The binder covers a mostly helical face of a cyclic nucleotide-binding domain-containing protein from Methylococcaceae. This surface mixes nonpolar and charged side chains and extends onto neighboring loops. The binder is a 68-residue miniprotein with four helices.

Target sequence: MHIDLFKNTDSVETFPAGTAIFSEGEDSDGLMYVLLEGEVEVFVGGKPVNLIGPGEFLGEIGLIDRGPRSATAIATMDSKLAPINEKRFQFLVRQTPNFALAVMRSMAERLRLPRD

Starting binder: SRRRREARELADELDRAVDDYAADGDPVRFLRRLARIRRRLFRLGGAELSEEVWASRAFRRLRALLEQ

Co-folded model of the target and the binder:
Amino acid sequence: MHIDLFKNTDSVETFPAGTAIFSEGEDSDGLMYVLLEGEVEVFVGGKPVNLIGPGEFLGEIGLIDRGPRSATAIATMDSKLAPINEKRFQFLVRQTPNFALAVMRSMAERLRLPRD
Amino acid sequence: SRRRREARELADELDRAVDDYAADGDPVRFLRRLARIRRRLFRLGGAELSEEVWASRAFRRLRALLEQ
């Protein structure tokens, strides 16, 4: 768990309860996020598919494959997120083995499509 | 069928991605390949086709890599 890598960053973004962090189909702007505080719910096609807690990340698919956002992310409570751009993502994956493993595990799980 | 053949091709590509990562240790390249496989599976649709990739030798190798 590498949440401490983001704890002292000046770029922490806050999202009030009920606000969207990003929406399905949007340009990713080359960013993903780590949740530092709060809770985020992820929707695909309007259906909830995942609940994100502190130390977990979101928005990585579009960053990794340079495609549009594949889901909508909504803060379910006041939340603080650390944005990660592509250069920082590459650095963390190469230099921080536990971060790399966490992303790989998330990606392996996401090879499975949601069941009804 | 064409969709089932594509799912097997994606499992083969996953297997090659695991081989290449074992050889070069490049996690960024590996993650990009996983993301592209996932997006292609999503376009194919059908949980059954996704389960074929999940049941593959390639996925078992991926899981073993991640547990060590």

All structures here are computed, so read every effect on binding as a prediction and never as a measurement. Each mutant is built from the baseline, the best design so far, and compared with it. Replacements are always in the binder, and target residues are identified as such.

Q: What happens with L31→E and R32→K, neighbors in helix 2?

A: The pair is expected to reduce affinity sharply, and the mutant cannot be placed reliably. L31 normally nestles among target I64, V93, V103 and M104, while R32 forms a salt bridge with target E86. Burying a carboxylate in that oily patch is a plausible cost, though neither replacement is tested alone.

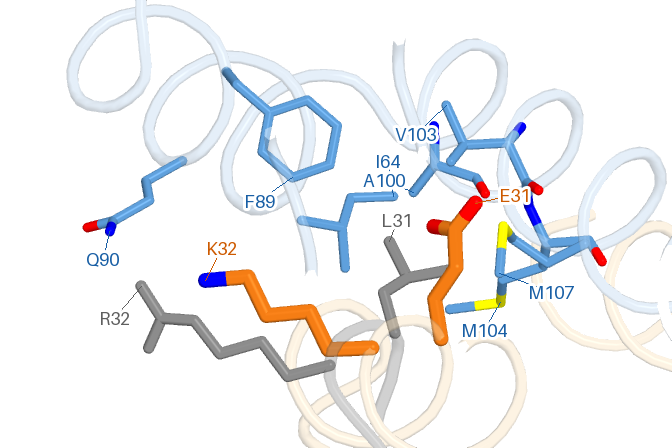
L31→E and R32→K are overlaid on the earlier pose near target I64, V103 and M104, with old side chains gray, new ones orange and target residues blue. Each close-up shows one of several predicted models, with close polar atoms joined by dashes; the description keeps to bonds found in a majority of the models.

Q: What about F30→L, also in helix 2?

A: This is predicted to be helpful, and it becomes the baseline. Leucine keeps the contact with target M104, and binder P27 now reaches target A100 and M104. The smaller side chain may let this end of the helix settle differently, although binder D26 loses its salt bridge to target R94.

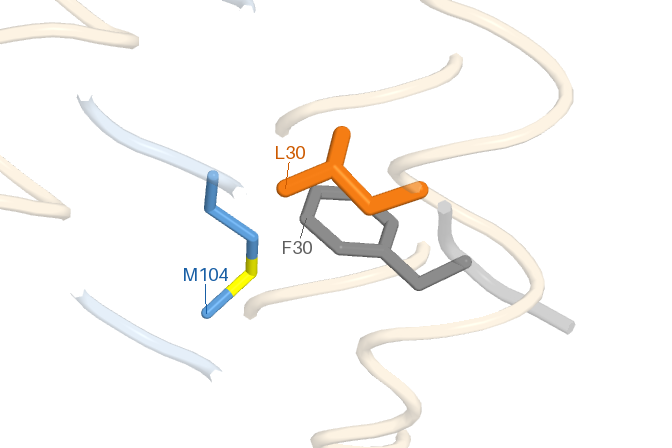
F30→L is shown beside target M104.

Q: How do I37→V, R39→K, L62→I and E67→Q fare together?

A: They are computed to be strongly unfavorable, however conservative they look. V37 still meets target L111, and K39 keeps the salt bridge to target D65. But arginine's hydrogen bond to the backbone of target P68 disappears, I62 only grazes target A108, and Q67 loses a faint contact with target R105. These small losses may add up.

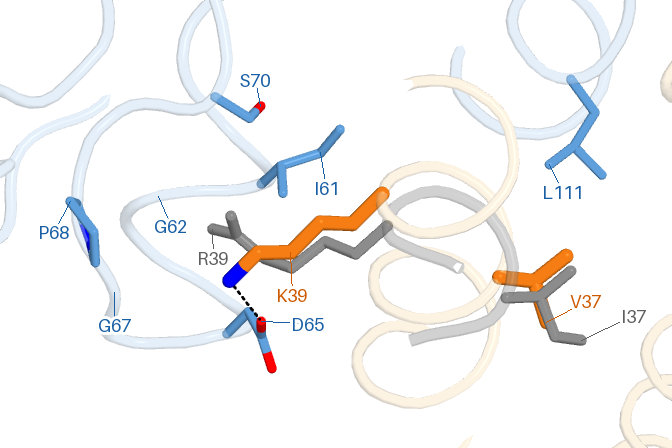
R39→K and I37→V appear with target D65, P68 and L111.

Q: Suppose helix 4 receives F59→V and L66→M?

A: The prediction is very harmful. M66 preserves leucine's contacts with target M104 and R105. F59, however, lies against target A108 and L111, whereas valine just brushes L111. Lost nonpolar coverage is the likelier explanation.

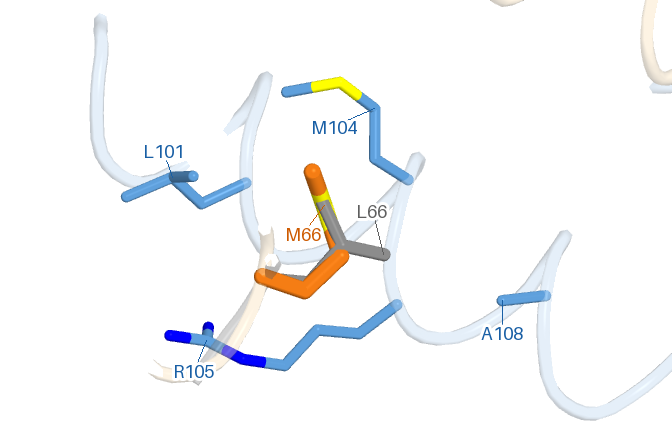
L66→M is drawn with target L101, M104, R105 and A108.

Q: What does R38→H do in helix 2?

A: On this baseline it is expected to reduce affinity greatly. Histidine retains contact with target I61, R110 and L111 but lacks arginine's hydrogen bond to the R110 backbone. Losing that bond with nothing in its place may be the cost.

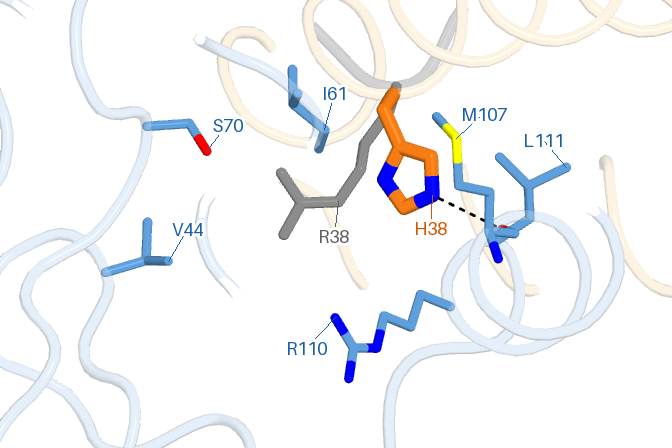
R38→H is shown among target I61, M107, R110 and L111.

Q: And the combination of P27→L, R39→E, S50→Y and E67→D?

A: It is computed to be highly unfavorable, with no dependable bound structure. R39→E reverses a charge facing target D65, which should cause repulsion. S50→Y puts a large ring where serine hydrogen-bonds to the backbone of target L113, and P27→L alters a contact with target V93, A100 and M104. The blame cannot be divided.

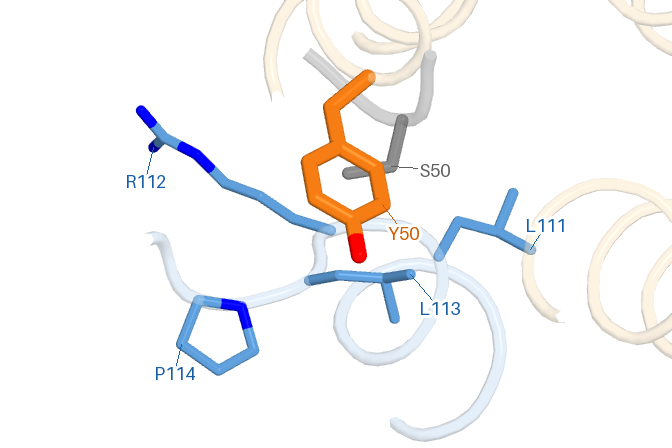
S50→Y is overlaid on the earlier pose beside target L111 through P114.

Q: What follows from L30→V with L66→F?

A: A large drop in affinity is expected. Valine no longer holds contact with target M104. F66 meets target A100, L101 and M104, but the backbone hydrogen bond to target R105 is gone. Position 30 may now be too short, position 66 too bulky, or both.

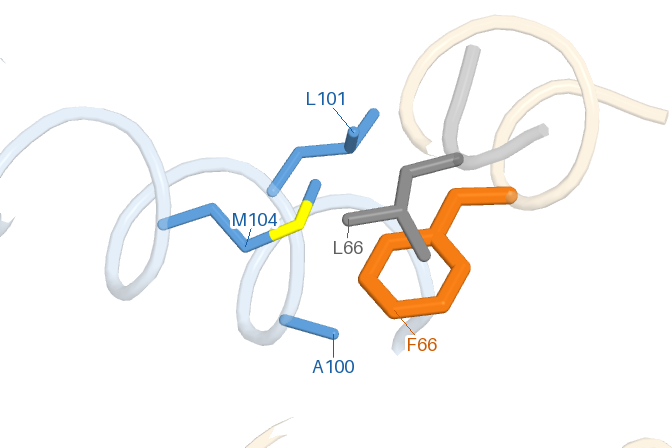
L66→F appears with target A100, L101 and M104, with the old binder overlaid on the new pose.

Q: How does L62→F play out in helix 4?

A: It is predicted to be very harmful. The ring keeps target A108 and adds M104, yet binder P27 loses target A100 and M104, and binder L31 loses target M107. Extra bulk here seems to disturb the seating of helix 2.

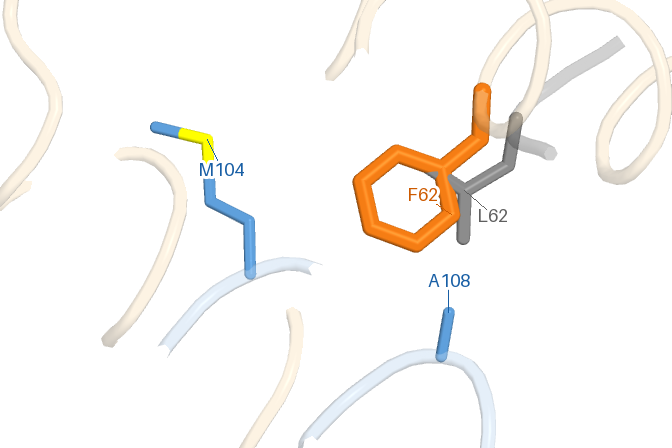
L62→F is drawn beside target M104 and A108.

Q: What if helix 2 takes L31→R and A35→G?

A: The pair is computed to be severely unfavorable, and its placement is uncertain. Arginine brings a charge where leucine contacts target I64, V103, M104 and M107. Glycine removes alanine's light touch on the target and tends to destabilize helices. Either could contribute.

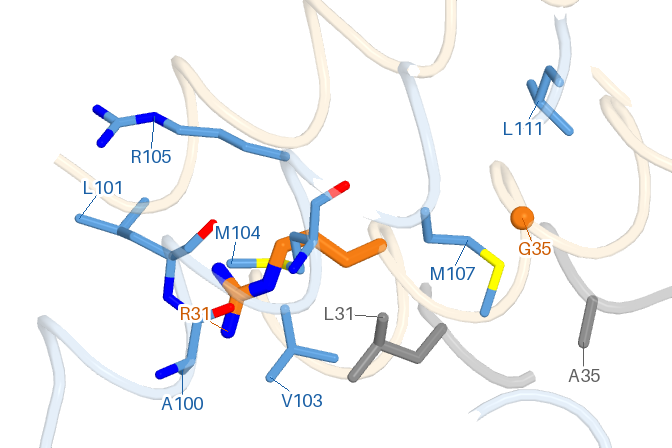
L31→R and A35→G are overlaid on the earlier pose near target V103, M104 and M107.

Q: What comes of V28→L in helix 2 with F59→Y in helix 4?

A: Together they are expected to enhance affinity, and both enter the baseline. Where valine meets only target V93, leucine also reaches F89, Q90 and R94. Tyrosine keeps the ring against target A108 and L111 and adds a hydrogen bond to the A108 backbone. Both changes look useful, but their shares are unknown.

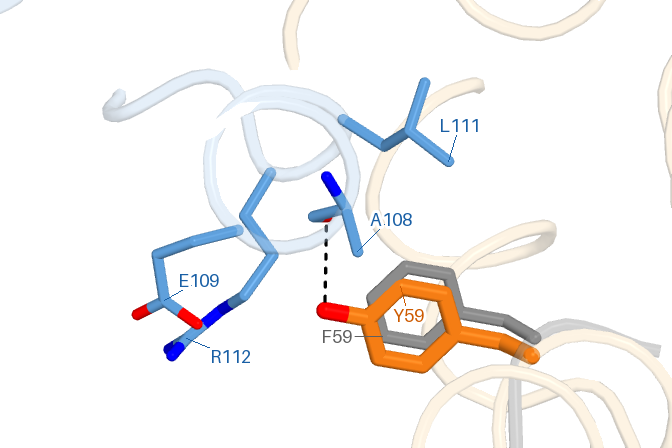
F59→Y is shown with target A108, E109, L111 and R112.

Q: How about two glutamines, L41→Q and L66→Q?

A: They are predicted to be very harmful. Q41, in helix 2, gains a hydrogen bond to the backbone of target L111, and Q66 exchanges a bond to target R105 for one to the M104 backbone. Meanwhile, binder S50 loses its bond to target L111. The new bonds probably fail to repay the cost of taking polar groups out of water.

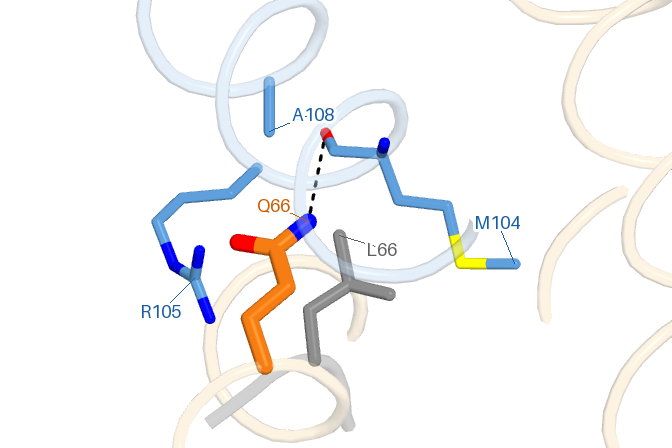
L66→Q appears beside target M104, R105 and A108.

Q: And R39→K paired with L66→Q?

A: This mutant is expected to reduce affinity steeply, and no trustworthy complex emerges. Lysine lacks the branched guanidinium of R39, which engages both target D65 and the P68 backbone. Glutamine again puts a polar group by target M104. Neither effect is isolated.

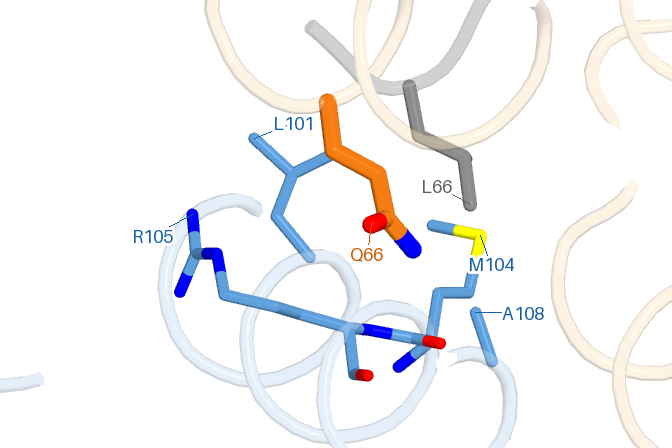
L66→Q is drawn near target L101, M104, R105 and A108.

Q: What do L31→F and R39→Y bring to helix 2?

A: The computed result is strongly unfavorable. F31 reaches target E60 and F89 but leaves M104. Y39 lies against target I61 and S70, giving up both the salt bridge to D65 and the bond to P68. The added ring contacts apparently do not compensate.

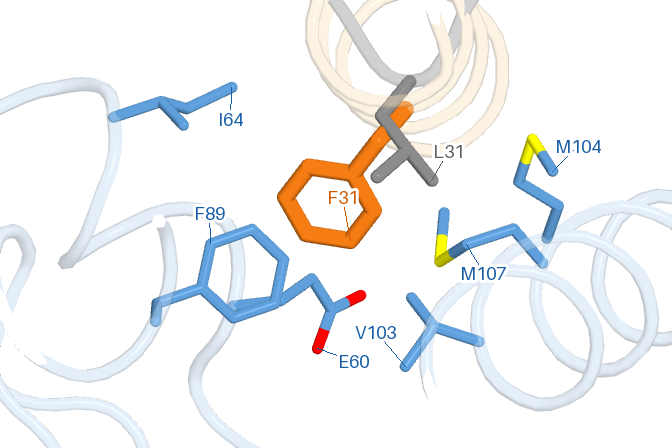
L31→F is shown among target E60, I64, F89, V103, M104 and M107.

Q: Where does I37→W, in the same helix, lead?

A: It is expected to reduce affinity substantially. Tryptophan touches target L111, just as isoleucine does, while binder P27 loses target M104 and binder L31 loses target M107. The large ring may shift the helix without finding a new partner of its own.

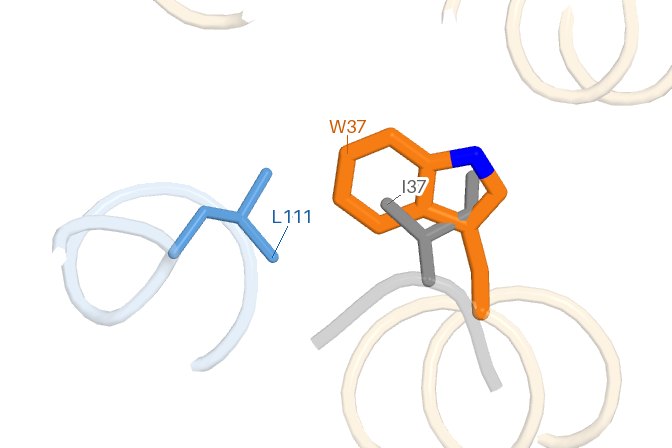
I37→W appears beside target L111.

Q: One turn along, what about L41→Y?

A: It is predicted to be very harmful. Leucine's firm contact with target L111 becomes a glancing one with L111, R112 and L113. Binder R38 loses its bond to the backbone of target R110, and binder R38 and R63 sit near the like charges of target R110 and R112. The ring probably fits poorly.

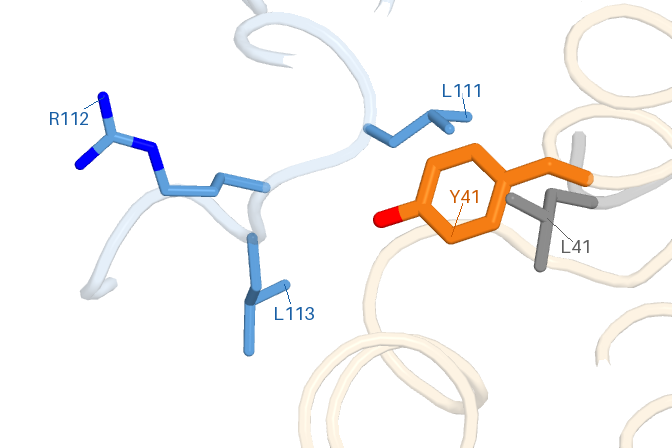
L41→Y is drawn with target L111, R112 and L113.

Q: How does A35→L with R38→I turn out?

A: It is computed to be highly unfavorable, without a credible binding arrangement. Alanine sits close to target I61, I64, D65 and M107, so leucine may crowd them. Isoleucine's side chain also cannot supply arginine's hydrogen bond to target R110.

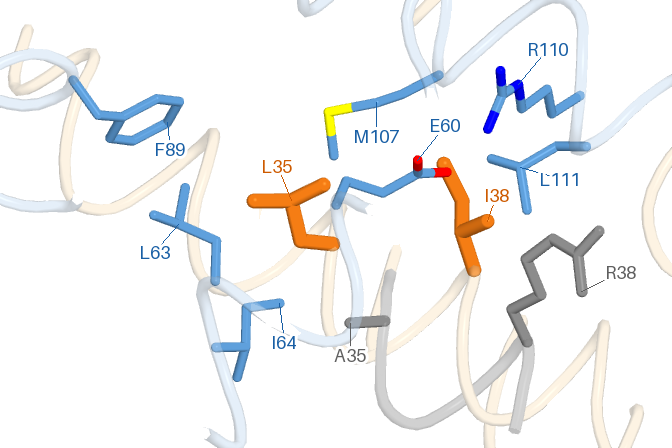
R38→I and A35→L are shown near target I64, M107, R110 and L111.

Q: What of L31→Y in helix 2 and R63→P in helix 4?

A: A major loss of affinity is expected, and the binder's position is unresolved. Tyrosine brings bulk and a hydroxyl to leucine's nonpolar site. Proline removes a salt bridge to target E109 and may break the helix. Both are suspects.

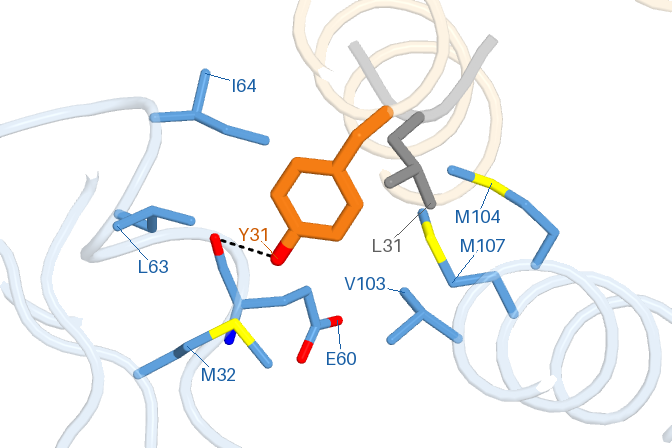
L31→Y appears among target I64, V103, M104 and M107.

Q: What does A35→L do by itself?

A: Alone, it is still predicted to be very harmful, again with no reliable placement. Alanine's light contacts with target I61, I64, D65 and M107 could be mistaken for spare room. This result suggests instead that the helix approaches too closely to admit leucine.

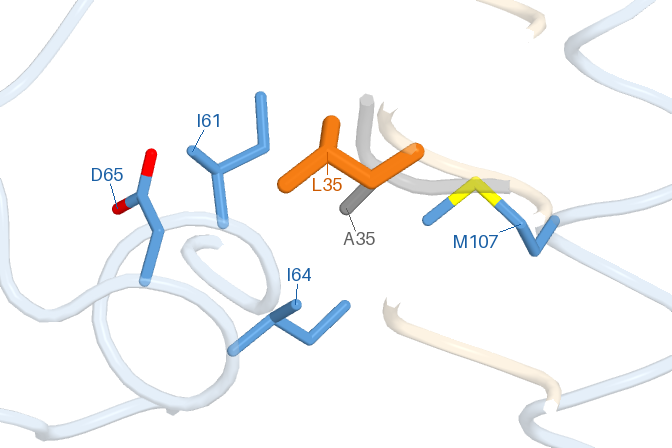
A35→L is drawn with target I61, I64, D65 and M107.

Q: What happens with R38→H, L44→N, W54→T and R63→E?

A: The set is expected to enhance affinity, and all four are kept. H38 contacts target I61, R110 and L111, and this time it hydrogen-bonds to the backbone of target M107. T54, in helix 3, touches target L111 as well as R112. E63 trades a salt bridge with target E109 for one with R112, while position 44 has no lasting target contact before or after. R38→H alone is computed to be unfavorable on an earlier baseline, so histidine may depend on its surroundings, or the other replacements may outweigh its cost.

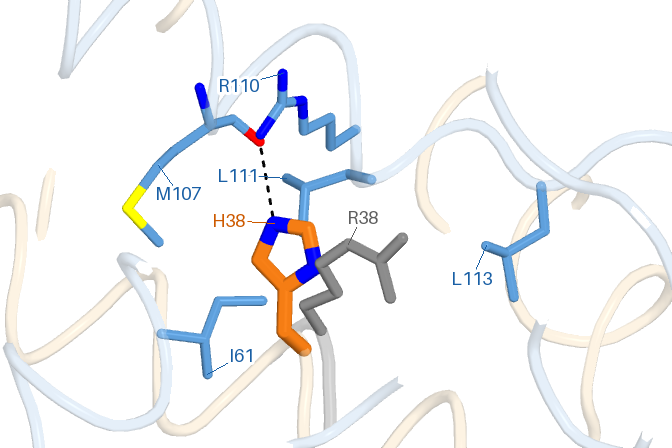
R38→H is shown with target I61, M107, R110, L111 and L113.

This last mutant is the best design overall. It carries F30→L, V28→L, F59→Y, R38→H, L44→N, W54→T and R63→E, has a confidently modeled interface, and is predicted to bind far better than the starting binder.

Final binder: SRRRREARELADELDRAVDDYAADGDPLRLLRRLARIHRRLFRNGGAELSEEVTASRAYRRLEALLEQ

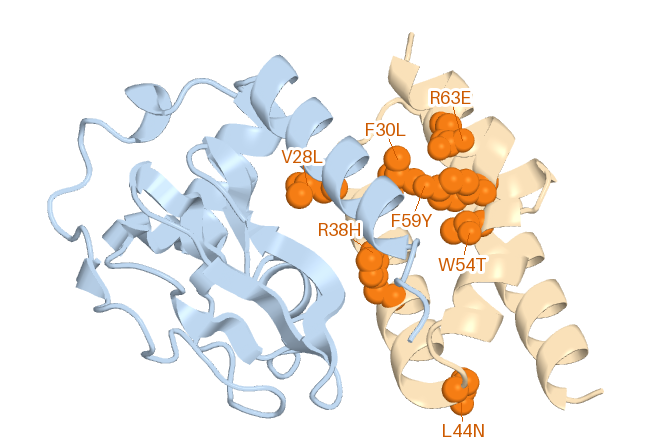
The final complex shows the target in pale blue, the binder in pale orange and side chains that differ from the start as orange spheres.

What, then, does this target want? The predictions favor moderately sized nonpolar side chains over target I64, V93, M104, M107, A108 and L111. The binder supplies leucine at 28, 30, 31, 41, 62 and 66 and isoleucine at 37, with a small alanine at 35 and a tyrosine ring at 59.

Around that core, the favored design has well-placed polar partners. Binder R39 engages target D65 and P68, while binder H38, S50 and Y59 bond to the target backbone. Binder E51 and E63 pair with target R115 and R112.

The predictions argue against larger side chains at binder positions 35, 37, 41 and 62, each tested singly. With less certainty, because these replacements come in groups, they also discourage charges or rings at 31, glutamine at 41 or 66, valine at 30 or 59, and giving up arginine at 39. A new contact seems worthwhile only when the rest of the interface stays well seated.